The target was a bacterial DUF5615 domain-containing protein.

Target sequence: MLKFFADENVHSEIISSLREKSLDIMTVFDAALAGRKDYEILEYCQKRGFILLTGDKDFGGLLEFGCLFGKGKVVLFRYTLINIQKIVSEFMEMLKNEEKKLLDCKSVLVVLTEGRYRIHCPK

Starting minibinder sequence: NKFAGKSGISDMNDEEEDEYVKFVLALRKELVAAYIKDPKNFRKNAYKIIKRMTKEMGFSEKYRKKNAFWITKFAREAALEELQ

Modelled complex:
């Protein structure tokens, strides 16, 4: 079963809507990790097999290298306009299509954008 | 150059994202091989590889300097996992 961890920049309404659809989502606040550095959050997720949910941040590559070099699993929300219902719908469609890859790949990077997503699942 | 002003995947379009992911995976492959070949000198060899490959892609020195530590750290971890 997939487990998700949302960092501080994911809209709380997205999180609550996904939880209403029975997804297992922990937040930085649930884990008492609010204010921790991005590296610490990524490491926390990697140790626990959590899929990190994060907004449109510029980490200077920490996300890509922490994910694609190793065993990190990340969903990046790369939206220009925040429409909660549309974002939740597109996230759920991605999960429906890609659940097996999210479970089976050692690392995975999903980029969600208006109307589409891209998935990178290196070995 | 195409990537001179880019700092990461968040500010890329689809074509740039595809090229960047290819670059990231190629860099991983080169660095893992370098660790396996010469682990004692890995840090020095990794920085040479990172400098060369980021310059070839057209990334700025700012991008390289900002990310070199993380690239090296995660490459070492990937190599150790492959040796298990």
């Amino acid at each position: 079963m997939l487990k998700f961890f949302a960092d501080e920049n994911v809209h709380s309404e997205i999180i609550s809507s996904l939880r209403e659809k029975s997804l297992d989502i922990m937040t930085v606040f649930d884990a008492a990790l609010a204010g921790r550095k991005d590296y610490e959050i990524l490491e926390y997720c990697q140790k626990r097999g959590f899929i990190l949910l994060t907004g449109d941040k510029d980490f200077g590559g920490l996300l890509e290298f922490g994910c694609l070099f190793g065993k990190g699993k990340v969903v990046l929300f790369r939206y220009t306009l925040i429409n909660i219902q549309k974002i939740v719908s597109e996230f759920m469609e991605m999960l429906k299509n890609e659940e097996k890859k999210l479970l089976d790949c050692k690392s995975v990077l999903v980029v969600l954008t208006e109307g589409r997503y891209r998935i990178h699942c290196p070995k | 150059n195409k990537f001179a002003g880019k700092s990461g995947i968040s500010d890329m379009n689809d074509e740039e994202e595809d090229e960047y992911v290819k670059f990231v995976l190629a860099l991983r492959k080169e660095l893992v091989a370098a660790y396996i070949k010469d682990p004692k000198n890995f840090r020095k060899n990794a920085y040479k590889i990172i400098k060369r490959m980021t310059k070839e892609m057209g990334f700025s020195e700012k991008y390289r300097k900002k990310n070199a530590f993380w690239i090296t750290k995660f490459a070492r971890e990937a190599a150790l996992e492959e040796l298990q």

All structures and binding effects described here were computed, not measured.

## Trial 1: L25->V

With L25->V, the binder was predicted to bind the target about as tightly as the starting design. L25, in the binder's first helix, only grazed target L68 and P122, and the shorter valine kept a faint touch on P122. Elsewhere, binder D14 lost its salt bridge to target R78. A side chain so marginal to the interface probably had little to lose by shrinking. The starting sequence remained the working design.

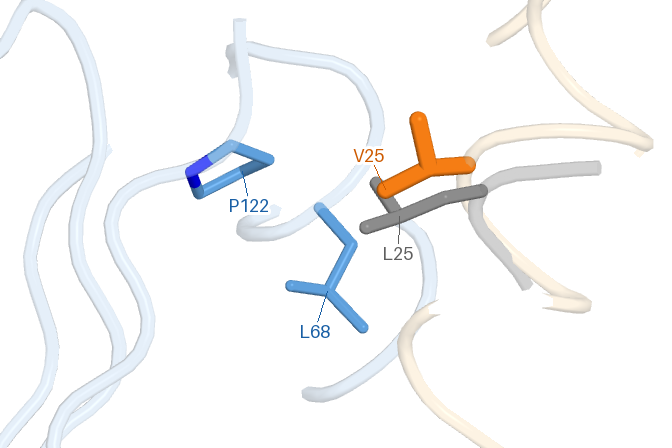
L25->V beside target L68 and P122, with the old side chain in gray, the new one in orange and the target's residues in blue. The close-ups each come from a single predicted structure, whose polar contacts are dashed; the description keeps to bonds found in a majority of the models.

## Trial 2: M12->D

The M12->D variant's affinity was estimated to be close to that of the working design. Binder M12, in the loop before the first helix, had hydrogen-bonded to target R78 through its backbone. An aspartate might seem a natural partner for arginine, but it only brushed R78 and formed no salt bridge. Other charge pairs were traded: binder K66 gained one with target D58, while binder E17 lost one with target R118. The mutation was not kept.

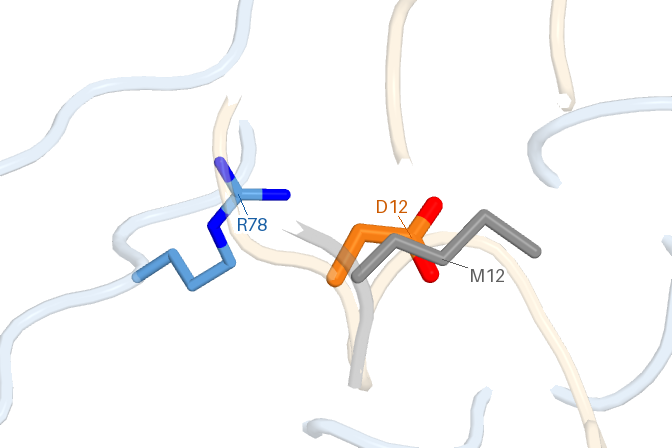
M12->D next to target R78.

## Trial 3: F74->K/A75->D

Under F74->K/A75->D, predicted affinity fell steeply. In the binder's third helix, F74 had nestled among target L62, F65, G66 and F69, with A75 also resting on F69. The lysine left this hydrophobic patch and lay against target E43, close to the like charge of target K47, while the aspartate hardly reached F69. The whole binder shifted, and its V24 and W70 came away from target F69 and Y39, respectively.

Charged groups are costly to remove from water, which probably made this pair a poor match for a nonpolar surface. Both mutations were discarded, their individual shares of the loss unknown.

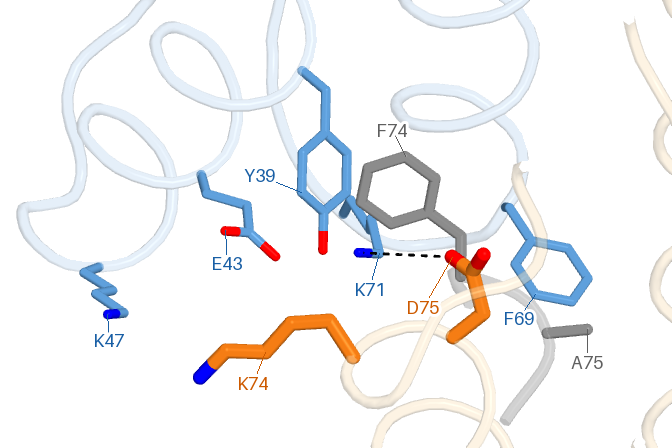
F74->K/A75->D, with the old binder laid onto the new pose, near target Y39, E43, K47, F69 and K71.

## Trial 4: L27->F/Y63->V

In the L27->F/Y63->V variant, modelled recognition of the target was poorer. In the binder's first helix, L27 had only skimmed target F65 and F69, and the phenylalanine now packed against F65. In its third helix, Y63 had leaned on that same F65, whereas valine made no lasting contact. One aromatic partner for F65 was thus exchanged for another, and the contacts alone did not explain the decline. The working design stayed as it was.

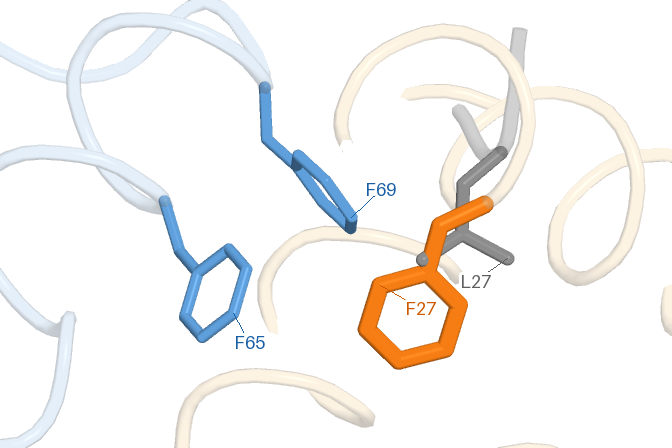
L27->F near target F65 and F69.

## Trial 5: L31->F/F74->Y

With L31->F/F74->Y, the binder was predicted to hold the target more loosely. At binder position 31, in the first helix, phenylalanine lay on target F69 as leucine had. Tyrosine at 74 likewise kept the contacts with target L62, F65, G66 and F69. Binder K73 gained a salt bridge to target E43, while binder Y63 slipped off target F65.

The added hydroxyl may have been unwelcome in a hydrophobic patch, or the larger residue at 31 may have crowded the fit. The trial could not separate these possibilities, and neither mutation was kept.

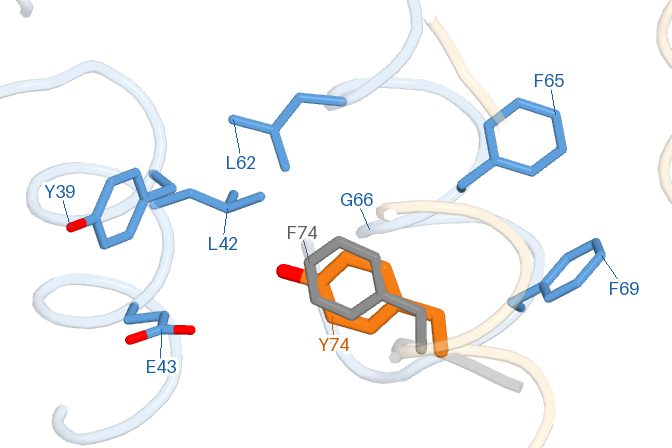
F74->Y among target residues including L62, F65, G66 and F69.

## Trial 6: S10->L

The S10->L variant's affinity was estimated to be higher than that of the working design. S10, in the binder's loop ahead of the first helix, had packed only against target K57. Leucine kept that contact and also reached target L76 and R78. Next door, binder D11 gained a salt bridge to target K57, although binder L31 lost its packing on target F69.

Lysine and arginine carry their charges on long hydrocarbon stems, so together with L76 they can offer a nonpolar seat. Leucine probably filled it better than the small, polar serine. This variant became the working design.

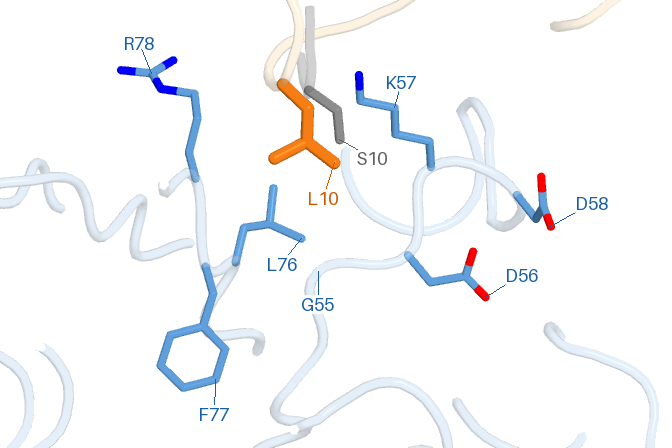
S10->L with surrounding target residues, including K57, L76 and R78.

## Trial 7: N67->G

Under N67->G, the binder's computed affinity moved downward. N67, in the binder's third helix, had rested against target F65, and glycine left no steady contact there. Binder L31 returned to target F69, but this evidently did not compensate. Removing the side chain probably cost useful packing, and glycine's flexibility also tends to destabilize helices. Asparagine was retained.

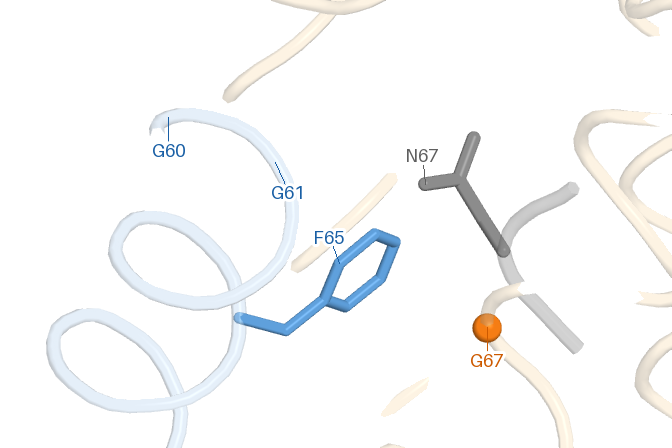
N67->G near target G60, G61 and F65.

## Trial 8: E17->Q/K66->Y

In the E17->Q/K66->Y variant, predicted recognition of the target was essentially intact. E17, in the binder's first helix, had formed salt bridges with target R78 and R118. Neutral glutamine gave these up, along with packing on target V111, but still lay against R118 and hydrogen-bonded to target H120. Binder position 66, in the third helix, had no steady contact as either lysine or tyrosine.

Binder L10 also traded target K57 for D56 and F59, and binder D11 lost its salt bridge. The charge at 17 seemed dispensable in this combination, perhaps because glutamine preserved the shape and hydrogen bond. The pair was not adopted.

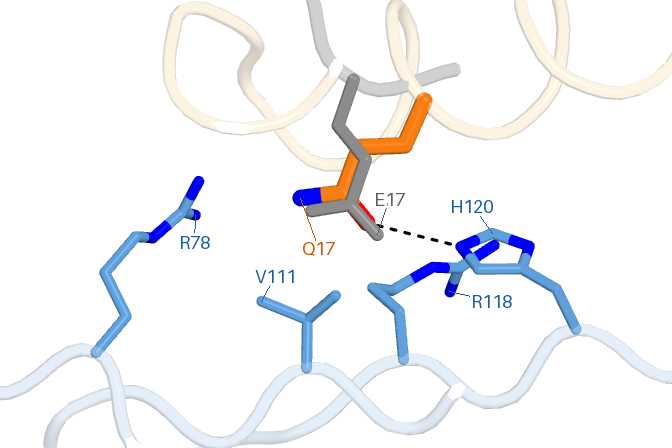
E17->Q beside target R78, V111, R118 and H120.

## Trial 9: R28->M/A78->W

With R28->M/A78->W, the binder was predicted to bind far more loosely. R28, in the binder's first helix, had packed on target F69 and hydrogen-bonded to the backbone of target L68. Methionine touched target F65 and F69 but could not supply that bond. In the binder's third helix, A78 had scarcely met F69, while tryptophan pressed against both F69 and target K123.

Despite this extra packing, the binder's loop lost ground: I9 left target V111, and L10 and D11 left target K57. The missing hydrogen bond and the added bulk could both have contributed. The pair was dropped.

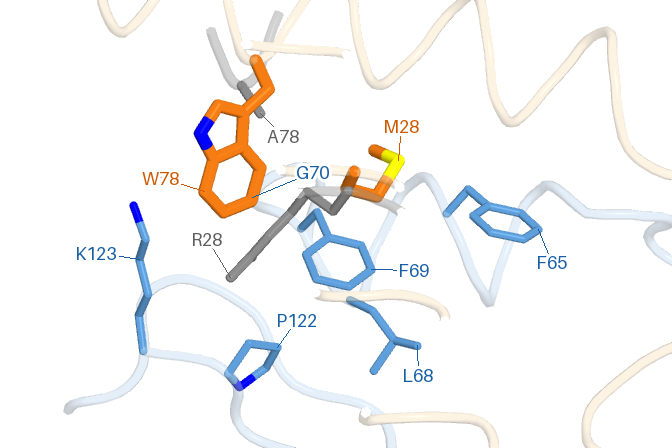
R28->M/A78->W around target F65, L68, F69 and K123.

## Trial 10: Y20->R/V21->T

The Y20->R/V21->T variant's affinity was estimated to be far below that of the working design. Both positions lay in the binder's first helix. Y20 had packed against target E64 and hydrogen-bonded to it, and arginine kept the packing while forming a salt bridge. V21 had touched target L68 and H120, but the more polar threonine held only H120.

The binder shifted, and its I9 lost backbone hydrogen bonds to target E64 and R78, as well as packing on target V111. The new charge pair apparently could not offset this wider disruption. Neither mutation was carried forward.

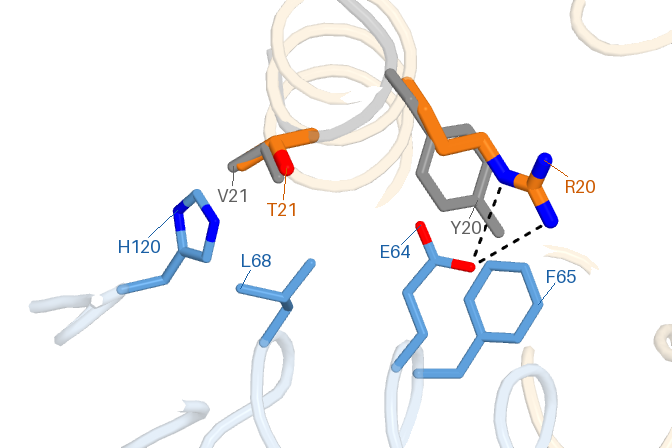
Y20->R/V21->T facing target E64, F65, L68 and H120.

## Trial 11: L27->K

Under L27->K, predicted affinity hardly moved. Binder L27 had only a glancing contact with target F65, and lysine had no steady one. Elsewhere, binder M53 and L31 gained packing on target F65 and F69, respectively, and binder R28 hydrogen-bonded to the backbone of target K123. A charge was probably tolerated because this position lay at the rim, where a flexible side chain can reach water. The working design was unchanged.

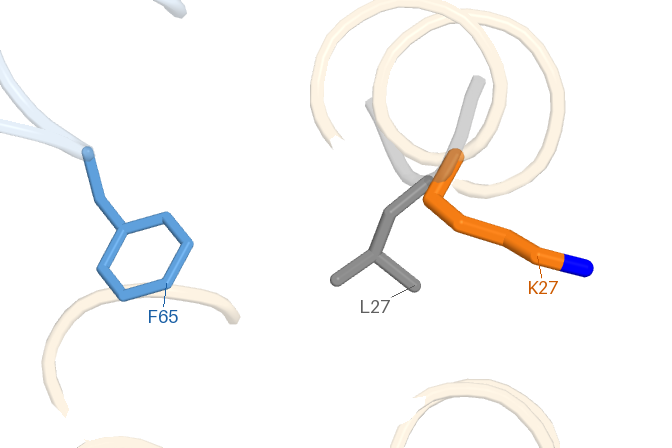
L27->K near target F65.

## Trial 12: Y63->V

In the Y63->V variant, modelled recognition of the target was about the same. In the working design, binder Y63 only brushed target F65, so losing that touch probably cost little. Binder L31 gained packing on target F69, while binder L10 lost it on target L76.

This suggested that the decline in trial 4 came from L27->F or from the combination, although that trial predated S10->L and began with a firmer Y63 contact. Tyrosine was retained.

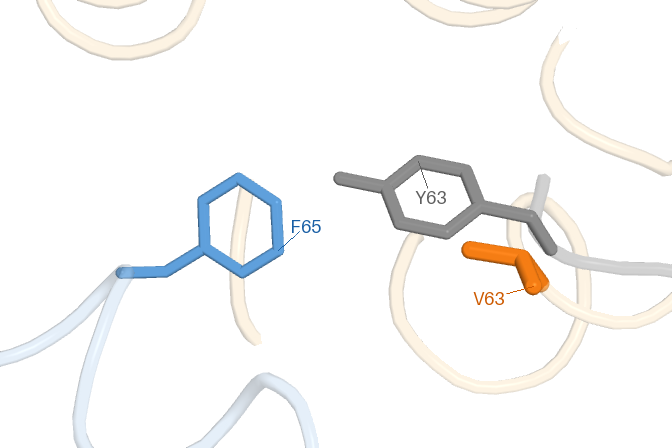
Y63->V near target F65.

## Trial 13: E77->A

With E77->A, the binder was predicted to bind less tightly. E77, in the binder's third helix, had packed against target K71, which alanine was too short to reach. Binder D11 also lost its salt bridge to target K57, and the hydrogen bond from binder R28 moved from the backbone of target L68 to that of F69. The loss of a side chain long enough to lie against K71 was a plausible cause. The mutation was set aside.

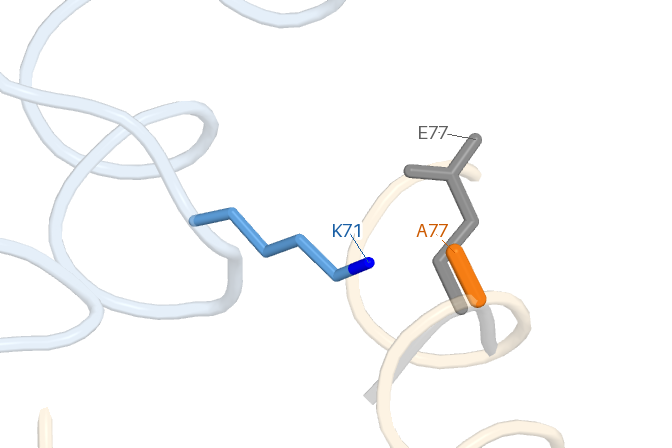
E77->A beside target K71.

## Trial 14: R28->M

The R28->M variant's affinity was estimated to be lower than that of the working design. Methionine preserved the packing on target F69 but lost the hydrogen bond to the backbone of target L68, and binder L25 also left L68. Arginine probably suited this spot because it offered both a long stem for packing and a hydrogen-bond donor at its tip.

The decline was smaller than in trial 9, implying that A78->W had added to the damage there. Binder R28 stayed.

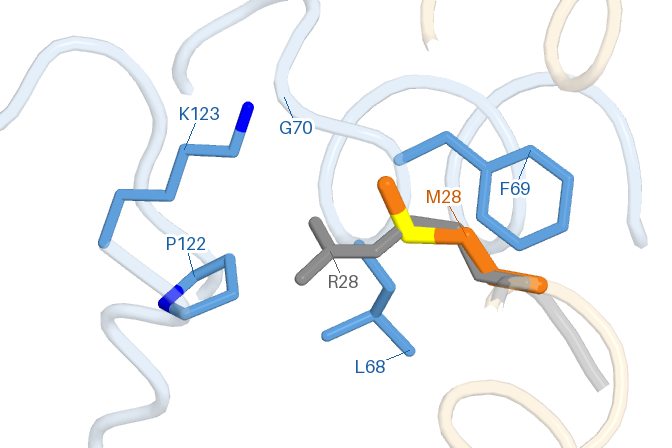
R28->M near target L68, F69, P122 and K123.

## Trial 15: V24->A/E81->D

Under V24->A/E81->D, predicted affinity moved upward. In the binder's first helix, V24 had packed on target F65, L68 and F69. Alanine kept F65 and L68, and nearby binder Y20 gained a contact with F65. In the binder's third helix, the shorter aspartate at 81 preserved glutamate's salt bridge to target K106.

Alanine favors helices and may have let the binder settle closer, while aspartate may have held the charge pair with less flexibility. Neither was tested alone, so the gain belonged to the pair, which entered the working design.

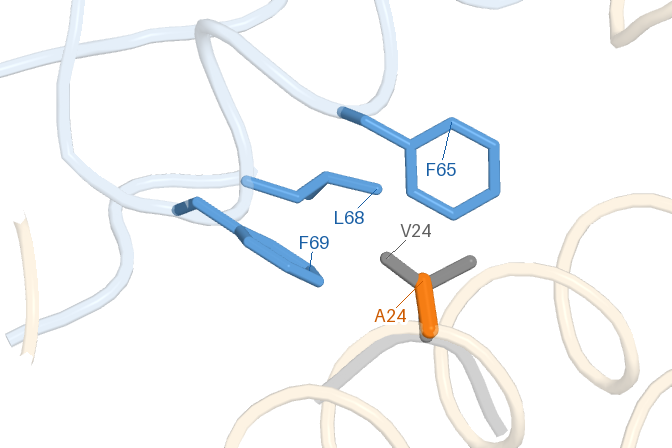
V24->A against target F65, L68 and F69.

## Trial 16: E77->Y

In the E77->Y variant, computed recognition of the target was preserved. Tyrosine at binder position 77 packed against target K71 just as glutamate had. Taken with the decline for alanine, this suggested that reaching the lysine mattered more than carrying a negative charge. With no clear gain, glutamate stayed.

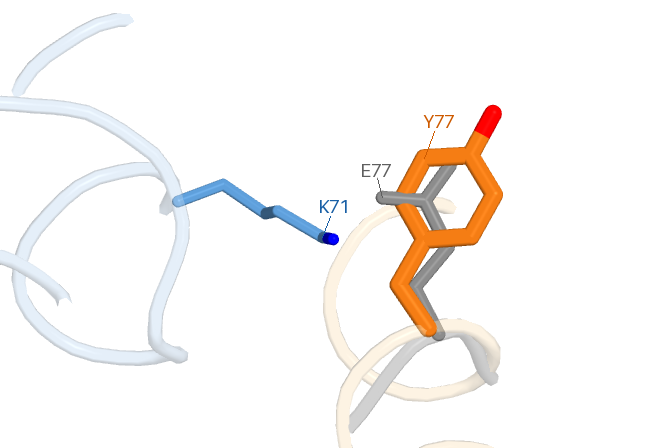
E77->Y beside target K71.

## The resulting design

The best design carried S10->L/V24->A/E81->D. It was predicted to bind far better than the starting design, with a confidently modelled interface.

Final sequence: NKFAGKSGILDMNDEEEDEYVKFALALRKELVAAYIKDPKNFRKNAYKIIKRMTKEMGFSEKYRKKNAFWITKFAREAALDELQ

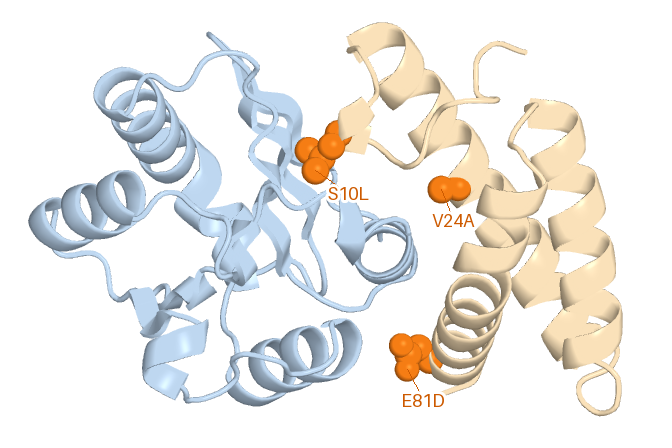
The final complex, with the target in pale blue, the binder in pale orange and the side chains that differ from the start as orange spheres.

## What the predictions favor

On the hydrophobic patch formed by target L62, F65, L68 and F69, the predictions favor nonpolar binder side chains that fit without crowding: V21, I71, F74 and A75, with W70 reaching target Y39 and L62. Binder Y20 adds packing and a hydrogen bond to target E64. A small alanine at 24 is favored together with an aspartate at 81, which pairs with target K106.

In the binder's loop, they favor leucine at 10, seated against target K57, L76 and R78, alongside the backbone hydrogen bonds of I9 and M12. Acidic binder residues 11, 14, 17 and 18 meet target K57, R78, R116 and R118, though glutamine at 17 was tolerated in a paired mutation. Around the patch, they favor arginine at binder position 28 for its packing and hydrogen bond, asparagine over glycine at 67, and a side chain at 77 long enough to reach target K71. Binder positions 25, 27 and 63 each tolerated a single substitution.

The changes to avoid most are charges at both 74 and 75, arginine at 20 with threonine at 21, and tryptophan at 78 with methionine at 28. The pairs L27->F/Y63->V and L31->F/F74->Y are also disfavored, a reminder that added aromatic bulk or a new contact did not by itself improve predicted binding.